Q: The target is UPF0401 protein c4569 from Escherichia coli O6:H1: MSDCHPVLLPEGPFSREQAVAVTTAYRNVLIEDDQGTHFRLVIRNAEGQLRWRCWNFEPDAGKQLNSYLASEGILRQ

The starting design is an 88-residue minibinder: SREERERMRLRKLAQEFKNLLESDIKEIEEAPESQYEVKVAFWLRDFESLAAAITKKLVAKGVSEKKIQKIIKAARKDVKAFAKEALQ

Predicted complex (target, then binder):
Amino acid sequence: MSDCHPVLLPEGPFSREQAVAVTTAYRNVLIEDDQGTHFRLVIRNAEGQLRWRCWNFEPDAGKQLNSYLASEGILRQ
Amino acid sequence: SREERERMRLRKLAQEFKNLLESDIKEIEEAPESQYEVKVAFWLRDFESLAAAITKKLVAKGVSEKKIQKIIKAARKDVKAFAKEALQ
């Protein structure tokens, strides 16, 4: 239970539930600018600097996320 | 009424862009200056993606595309003005 497993999303748009799963698995992934019907998923580094963000509805949102998780994601331990 | 619902949706749209403008400006101003160009590029891309998605959604709800584009044009002007200031 203390170790999270990598979470990858389908390559297209993703749901809030899928985004929550990612934020649960990676401590540096956040949901921001939540407008209710749409939101951004954001990766920040340890200093809080923006590394990547994307609206949940982008046609390649999951593909972009998966790529950045591989290089920037920090799994919760 | 239908006209009142359209007016309310358009007002909400204008408010959303205003709120996001404030949030995005804060993100850029709080960042190291070396990151301004990258952050502005993210912002411009995200703005256009949102504008397109919201246009499709509101047109499907019967809101006039012309009125939607008027609001988006005004918002785009504000985004471009700040982007120009941030990068000079």
């Amino acid at each position: 239970m203390s170790d999270c497993h990598p979470v990858l999303l389908p390559e297209g748009p993703f749901s809030r539930e899928q985004a929550v799963a990612v934020t649960t698995a990676y401590r540096n992934v956040l949901i921001e600018d939540d407008q209710g019907t749409h939101f951004r998923l954001v990766i920040r580094n340890a200093e809080g600097q923006l590394r990547w963000r994307c609206w949940n509805f982008e046609p390649d949102a999951g593909k972009q996320l998966n790529s950045y998780l591989a290089s920037e994601g920090i799994l919760r331990q | 009424s239908r006209e009142e619902r359209e007016r309310m949706r358009l007002r909400k749209l204008a408010q959303e862009f205003k709120n996001l403008l404030e949030s995005d400006i804060k993100e850029i101003e709080e960042a190291p200056e070396s990151q301004y160009e990258v952050k502005v590029a993210f912002w411009l891309r995200d703005f256009e993606s949102l504008a397109a998605a919201i246009t499709k959604k509101l047109v499907a709800k019967g809101v006039s595309e012309k009125k939607i584009q008027k609001i988006i044009k005004a918002a785009r002007k504000d985004v471009k003005a700040f982007a120009k200031e941030a990068l000079q």

How does it sit on the target?

A: Every structure and change in binding here is a prediction, not a measurement. The binder's first two helices lie against the target's strands and loops. Binder D24, E27 and D46 form salt bridges with a patch of target arginines, R40, R44 and R53. Binder L20, F42, L50 and A53 rest against a surface that includes target W52, W55 and F57.

Q: Binder S49, in helix 2, hydrogen-bonds to target E58. Should I prioritize S49A when choosing which binders to make?

A: There is no particular reason to; predicted binding is about the same. Alanine cannot make that bond, which suggests it is dispensable, though this variant's placement is uncertain.

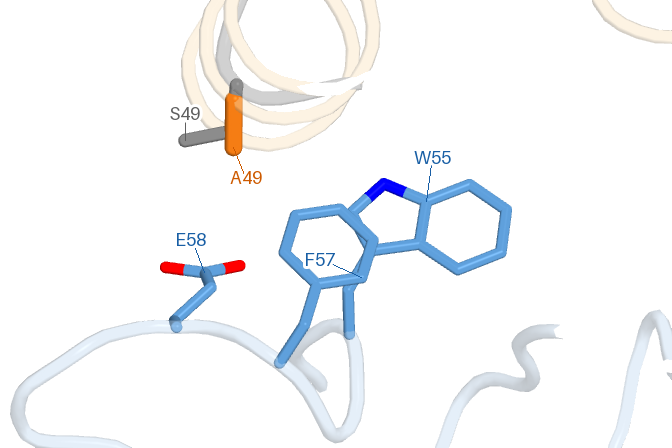
S49A is shown with target W55, F57 and E58, the old side chain in gray, the new one in orange and target residues in blue. Throughout, dashed lines are the polar contacts of just the one model drawn; the discussion ignores those that don't recur across predictions.

Q: Binder E27, in helix 1, forms a salt bridge with target R44. Tell me if E27M compromises binding.

A: Yes, predicted binding is compromised. No reliable pose emerges, but losing the negative charge opposite the arginine is a likely cause.

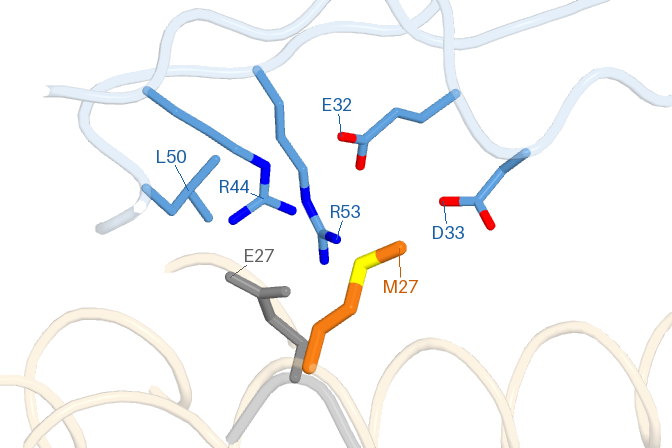
E27M is overlaid on the earlier design's pose, with target E32, D33, R44, L50 and R53.

Q: Binder K70, in helix 3, has no consistent contact with the target. Can the K70A variant out-bind the running best?

A: No, it ties in the predictions. Alanine makes no lasting contact either, as fits a position away from the interface.

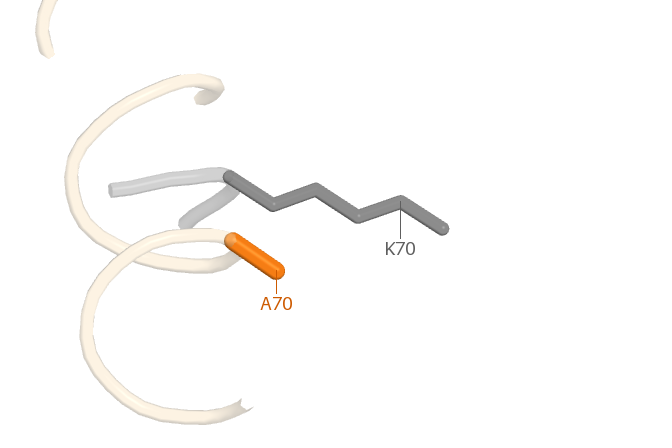
K70A is shown with no target residue close enough to draw.

Q: Binder D46, in helix 2, pairs with target R40 and R53, lies against W55 with a backbone hydrogen bond, and sits near the like-charged E58. Does D46W gain or lose affinity?

A: It loses predicted affinity. Its placement is unclear, but a bulky, neutral ring presumably cannot replace the salt bridges.

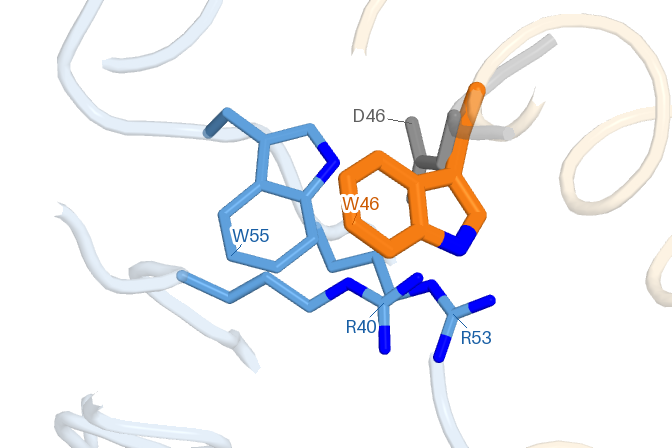
D46W is overlaid on the earlier design's pose, with target R40, R53 and W55.

Q: Binder W43, in helix 2, only grazes target R53. Should I prioritize W43Q?

A: Yes; predicted binding rises, and this becomes the running best. Glutamine also just grazes R53, so contacts don't explain the gain. A smaller, neutral, polar side chain may suit the edge of this charged patch.

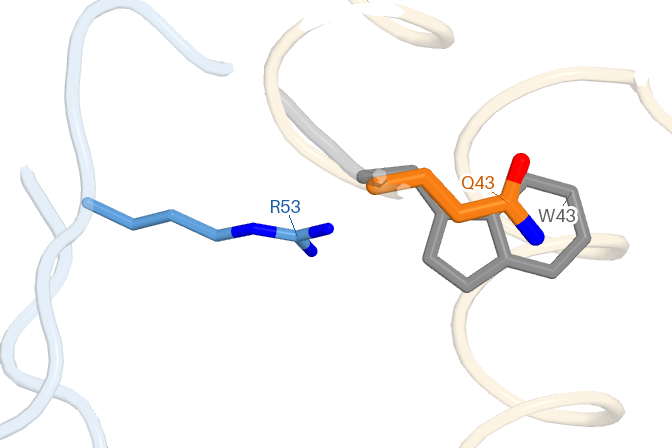
W43Q is shown beside target R53.

Q: With W43Q carried forward, binder D46 still engages target R40, R53 and W55. Tell me if D46Y compromises binding.

A: Yes, severely, according to the predictions, and no dependable pose emerges. Like tryptophan, tyrosine probably costs the charge pairing while crowding the site.

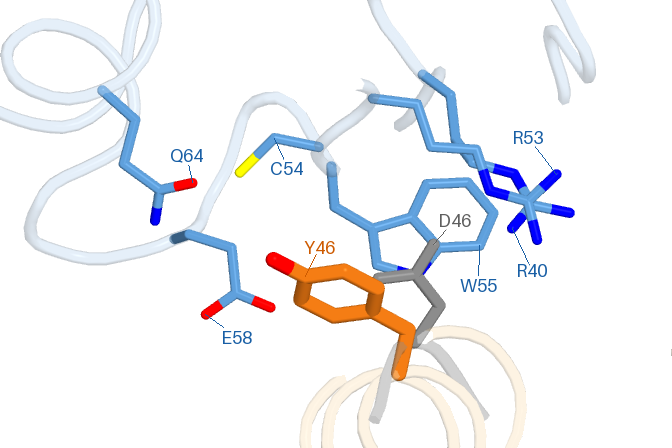
D46Y is overlaid on the earlier design's pose, with target R40, R53, C54, W55, E58 and Q64.

Q: S49M replaces the binder serine that hydrogen-bonds to target E58. Can it out-bind the running best?

A: No, the prediction is a tie. Methionine leans on E58, and binder F42 gains contact with target L50 and R51, but binder K39 nears the like-charged target R44. These changes may offset one another.

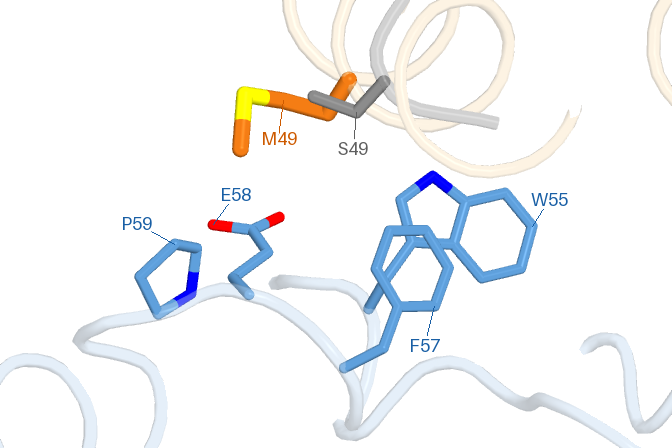
S49M is shown with target W55, F57, E58 and P59.

Q: Binder F42, in helix 2, rests against target W52. Tell me whether F42E gains or loses affinity.

A: It loses a great deal of predicted affinity. The pose is uncertain, but a charged carboxylate is probably a poor substitute for an aromatic ring against tryptophan.

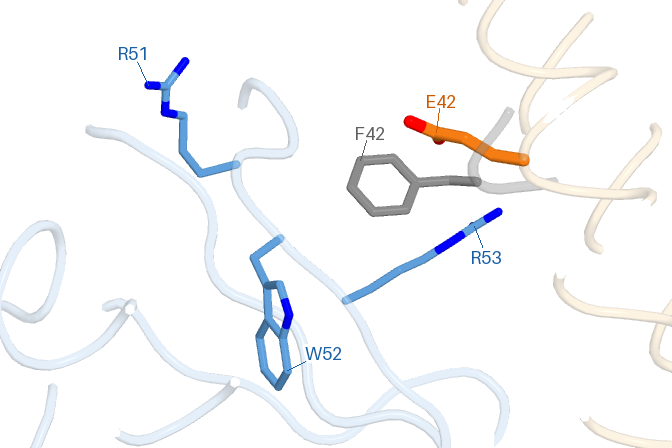
F42E is shown with target R51, W52 and R53.

Q: Binder K57, in helix 2, hydrogen-bonds to T37 in a target loop. Should I prioritize K57N?

A: Not particularly; computed binding hardly changes. Asparagine keeps no regular contact with the target, so the lysine's bond seems to contribute little.

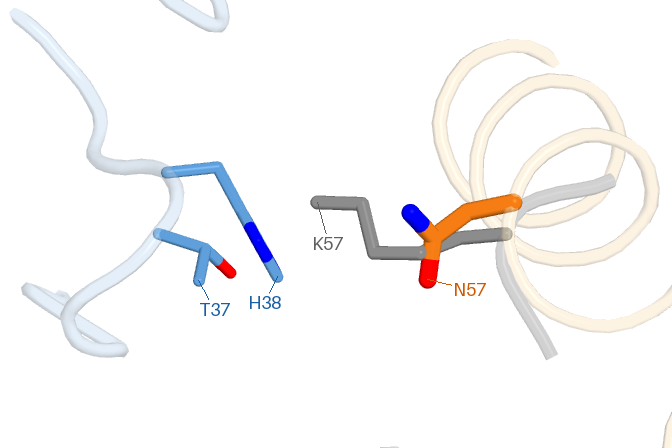
K57N is shown with target T37 and H38.

Q: Binder Q43 only brushes target R53. Does Q43K compromise binding?

A: Yes, predicted binding falls sharply. There is no trustworthy pose, but lysine may be repelled by the target's arginines. That would fit neutral glutamine and tryptophan both doing better here.

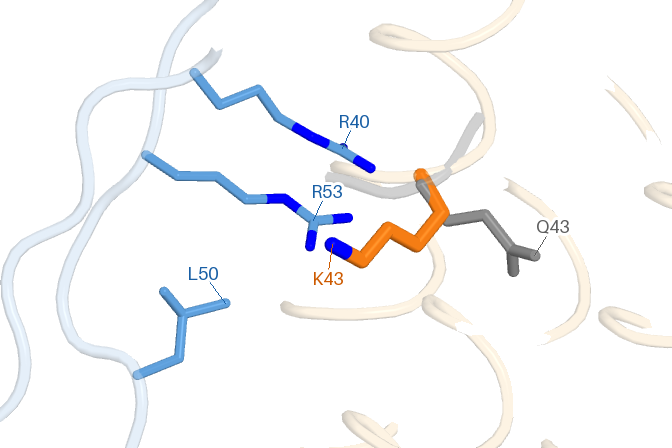
Q43K is overlaid on the earlier design's pose, with target R40, L50 and R53.

Q: Binder A53, in helix 2, sits against target F57. Can A53W out-bind the running best?

A: Yes, by a wide predicted margin, and it joins W43Q in the running best. Tryptophan keeps the F57 contact and reaches target H38. Its broad ring probably covers loop surface that alanine's methyl group leaves exposed.

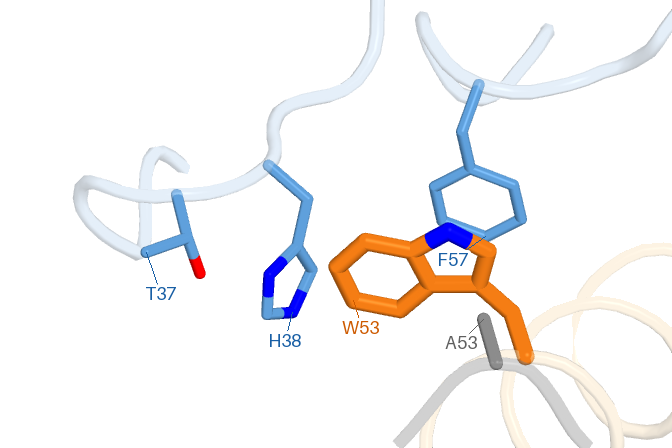
A53W is shown with target T37, H38 and F57.

Q: Binder I54, next along helix 2, makes only glancing contact with target H38. Does I54Y gain or lose affinity?

A: Neither; expected affinity is about the same. Tyrosine also just skims H38, so its extra bulk apparently finds little to cover.

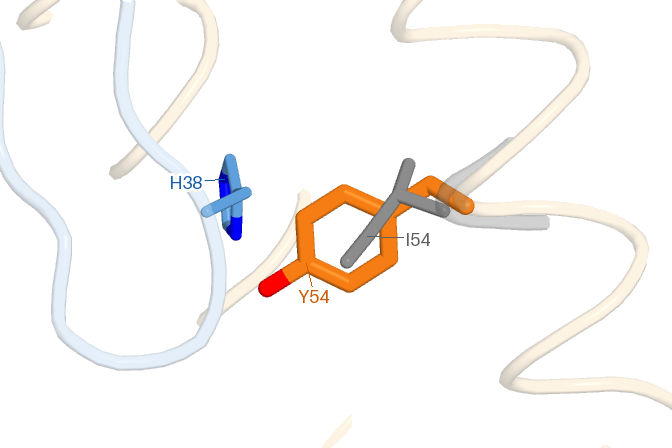
I54Y is shown beside target H38.

Q: Binder D24, in helix 1, forms salt bridges with target R40 and R53. Should I prioritize D24Y?

A: No, deprioritize it; predicted binding falls steeply. Tyrosine scarcely reaches those arginines. Binder E27 switches from target R44 to R53, and binder L20 loses contact with target D33 and W55. Binder D46 gains a hydrogen bond to W55, apparently too little to offset the lost charge pairing and packing.

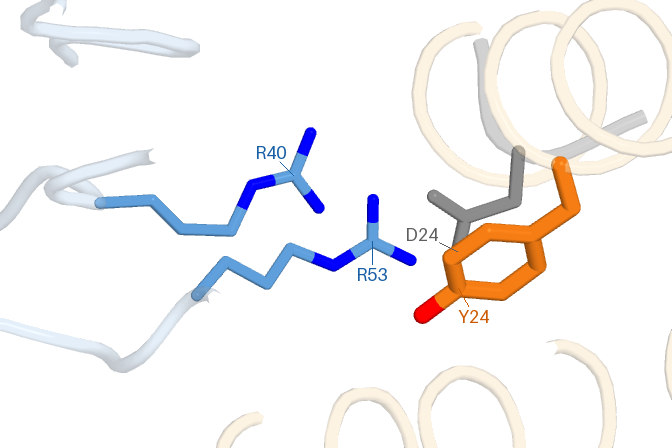
D24Y is shown with target R40 and R53.

Q: Binder K39, in helix 2, lightly brushes target Q49 and L50. Tell me if K39I compromises binding.

A: It doesn't; it strengthens predicted binding and is carried forward. Isoleucine only grazes target L50, while binder W53 gains contact with target T37 and binder D24 loses its bridge to target R40. These contacts don't clearly explain the gain, though removing a positive charge near the target's arginines may help.

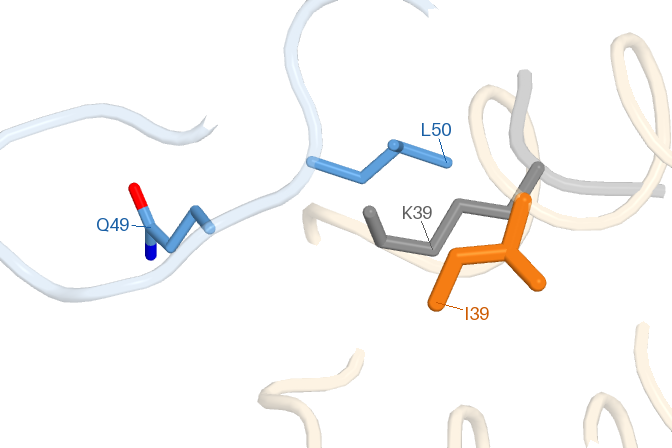
K39I is shown with target Q49 and L50.

Q: Binder F42 now nestles against target L50, R51, W52 and R53. Can F42W out-bind the running best?

A: No, it is predicted to fall short. Tryptophan keeps those contacts except R53, and binder R45 loses its hydrogen bonds to target Q64 and the R53 backbone. The larger ring may disturb a fit that suits phenylalanine.

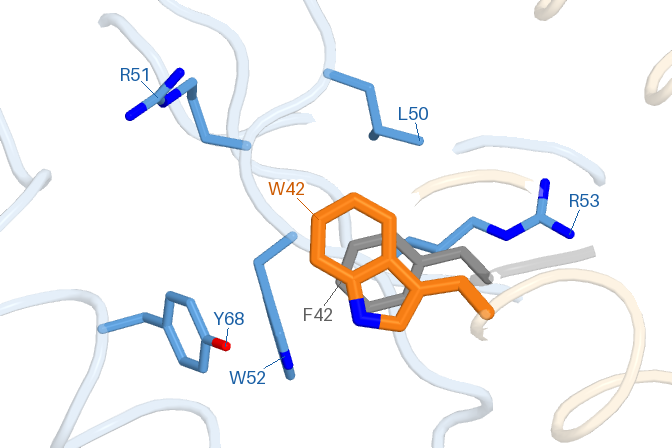
F42W is shown with target L50, R51, W52, R53 and Y68.

Q: D46P replaces the binder aspartate that holds target R40, R53 and W55. Does it gain or lose affinity?

A: It loses heavily in predicted affinity. Proline makes only faint contact with target R40, W55 and E58. Binder F42 loses target R51, binder R45 loses its bond to the target R53 backbone, and binder S49 touches E58 without hydrogen-bonding. Like the aromatic replacements, proline removes the charge, and it may also distort the helix.

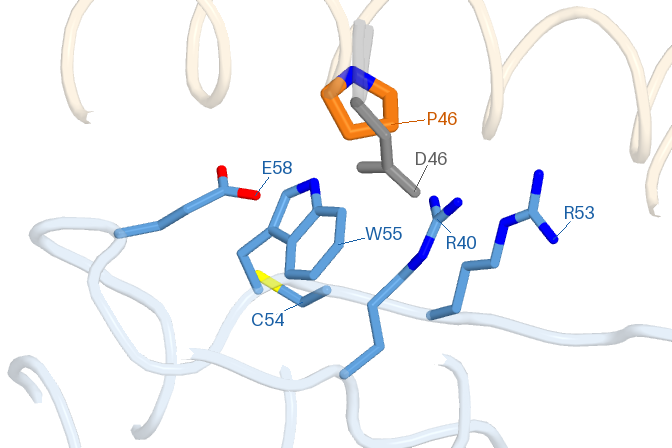
D46P is shown with target R40, R53, C54, W55 and E58.

Q: Binder Q35, in helix 2, now lies against target Q49. Should I prioritize Q35T?

A: There is no particular reason to; modelled binding is essentially unchanged. Threonine has no stable target contact, and binder R45 loses its bond to the target R53 backbone, so neither interaction seems essential.

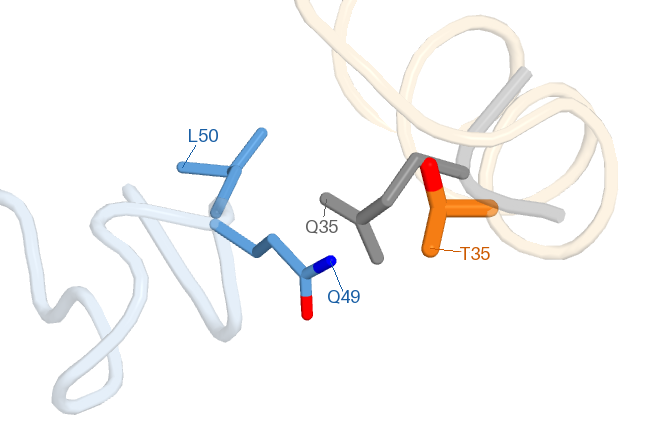
Q35T is shown with target Q49 and L50.

Q: Binder S49 still hydrogen-bonds to target E58. Tell me if S49Y compromises binding.

A: No, predicted binding is intact, though no better. Tyrosine rests on target E58 and P59, and binder E27 gains a bridge to target R53. Binder E16 loses its packing with target Q35, as does binder L20 with target D33 and W55, so gains and losses may cancel.

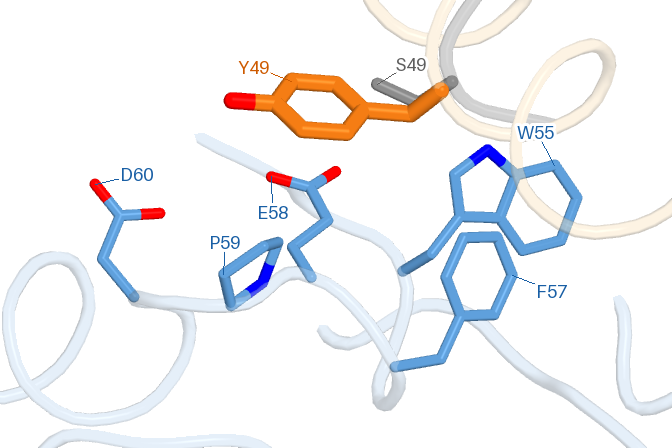
S49Y is shown with target W55, F57, E58, P59 and D60.

Q: Can S49K, replacing that same serine opposite target E58, out-bind the running best?

A: No, it is computed to tie. Lysine lies against E58, but it is binder R45 that gains a salt bridge there. Binder D46 loses its packing with target W55, and binder L50 with target H38. This position appears to tolerate varied chemistry without rewarding it.

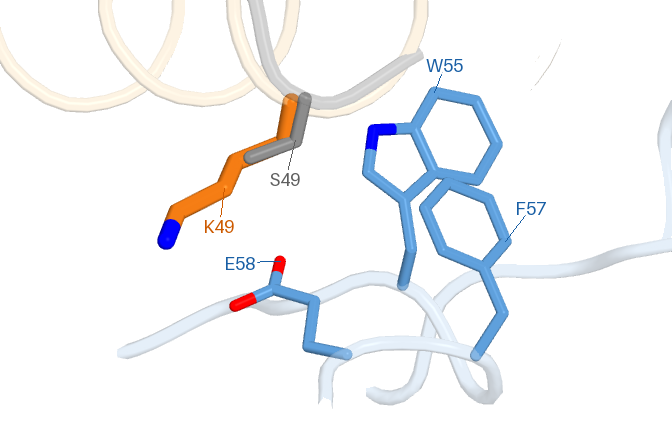
S49K is shown with target W55, F57 and E58.

Q: Which design is best overall?

A: It is W43Q+A53W+K39I, predicted to bind far better than the start, with a confidently modelled interface: SREERERMRLRKLAQEFKNLLESDIKEIEEAPESQYEVIVAFQLRDFESLAAWITKKLVAKGVSEKKIQKIIKAARKDVKAFAKEALQ

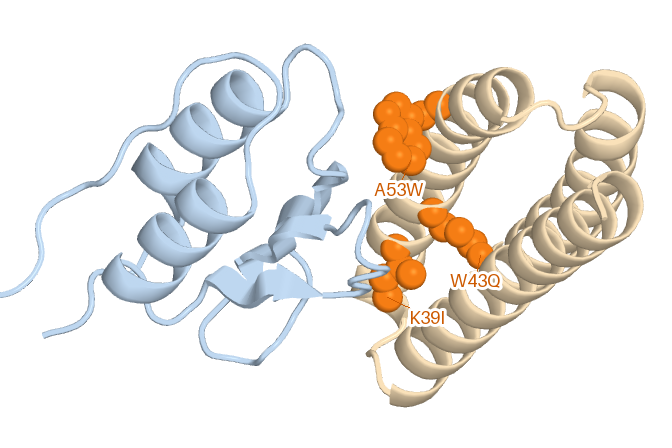
The final complex is shown with the target in pale blue, the binder in pale orange and side chains that differ from the start as orange spheres.

Q: What does this target want from a binder?

A: The predictions favor acidic side chains facing its arginines: binder D46 opposite target R40 and R53, binder D24 opposite target R53, and binder E27 opposite target R44. Nearby, they favor neutral residues, with glutamine at binder position 43 and isoleucine at 39.

They also favor aromatic rings sized to their sites: phenylalanine at binder position 42 against the strand around target W52, and tryptophan at binder position 53 across target T37, H38 and F57. Binder E16, L20, R45 and L50 complete the core contacts, though no variant tests them. The mutations tried at binder positions 35, 49, 54, 57 and 70 make little difference.

The predictions argue against replacing those acids with hydrophobic or aromatic residues, putting proline at binder position 46, using glutamate or tryptophan at 42, or placing lysine at 39 or 43, near the target's positive patch.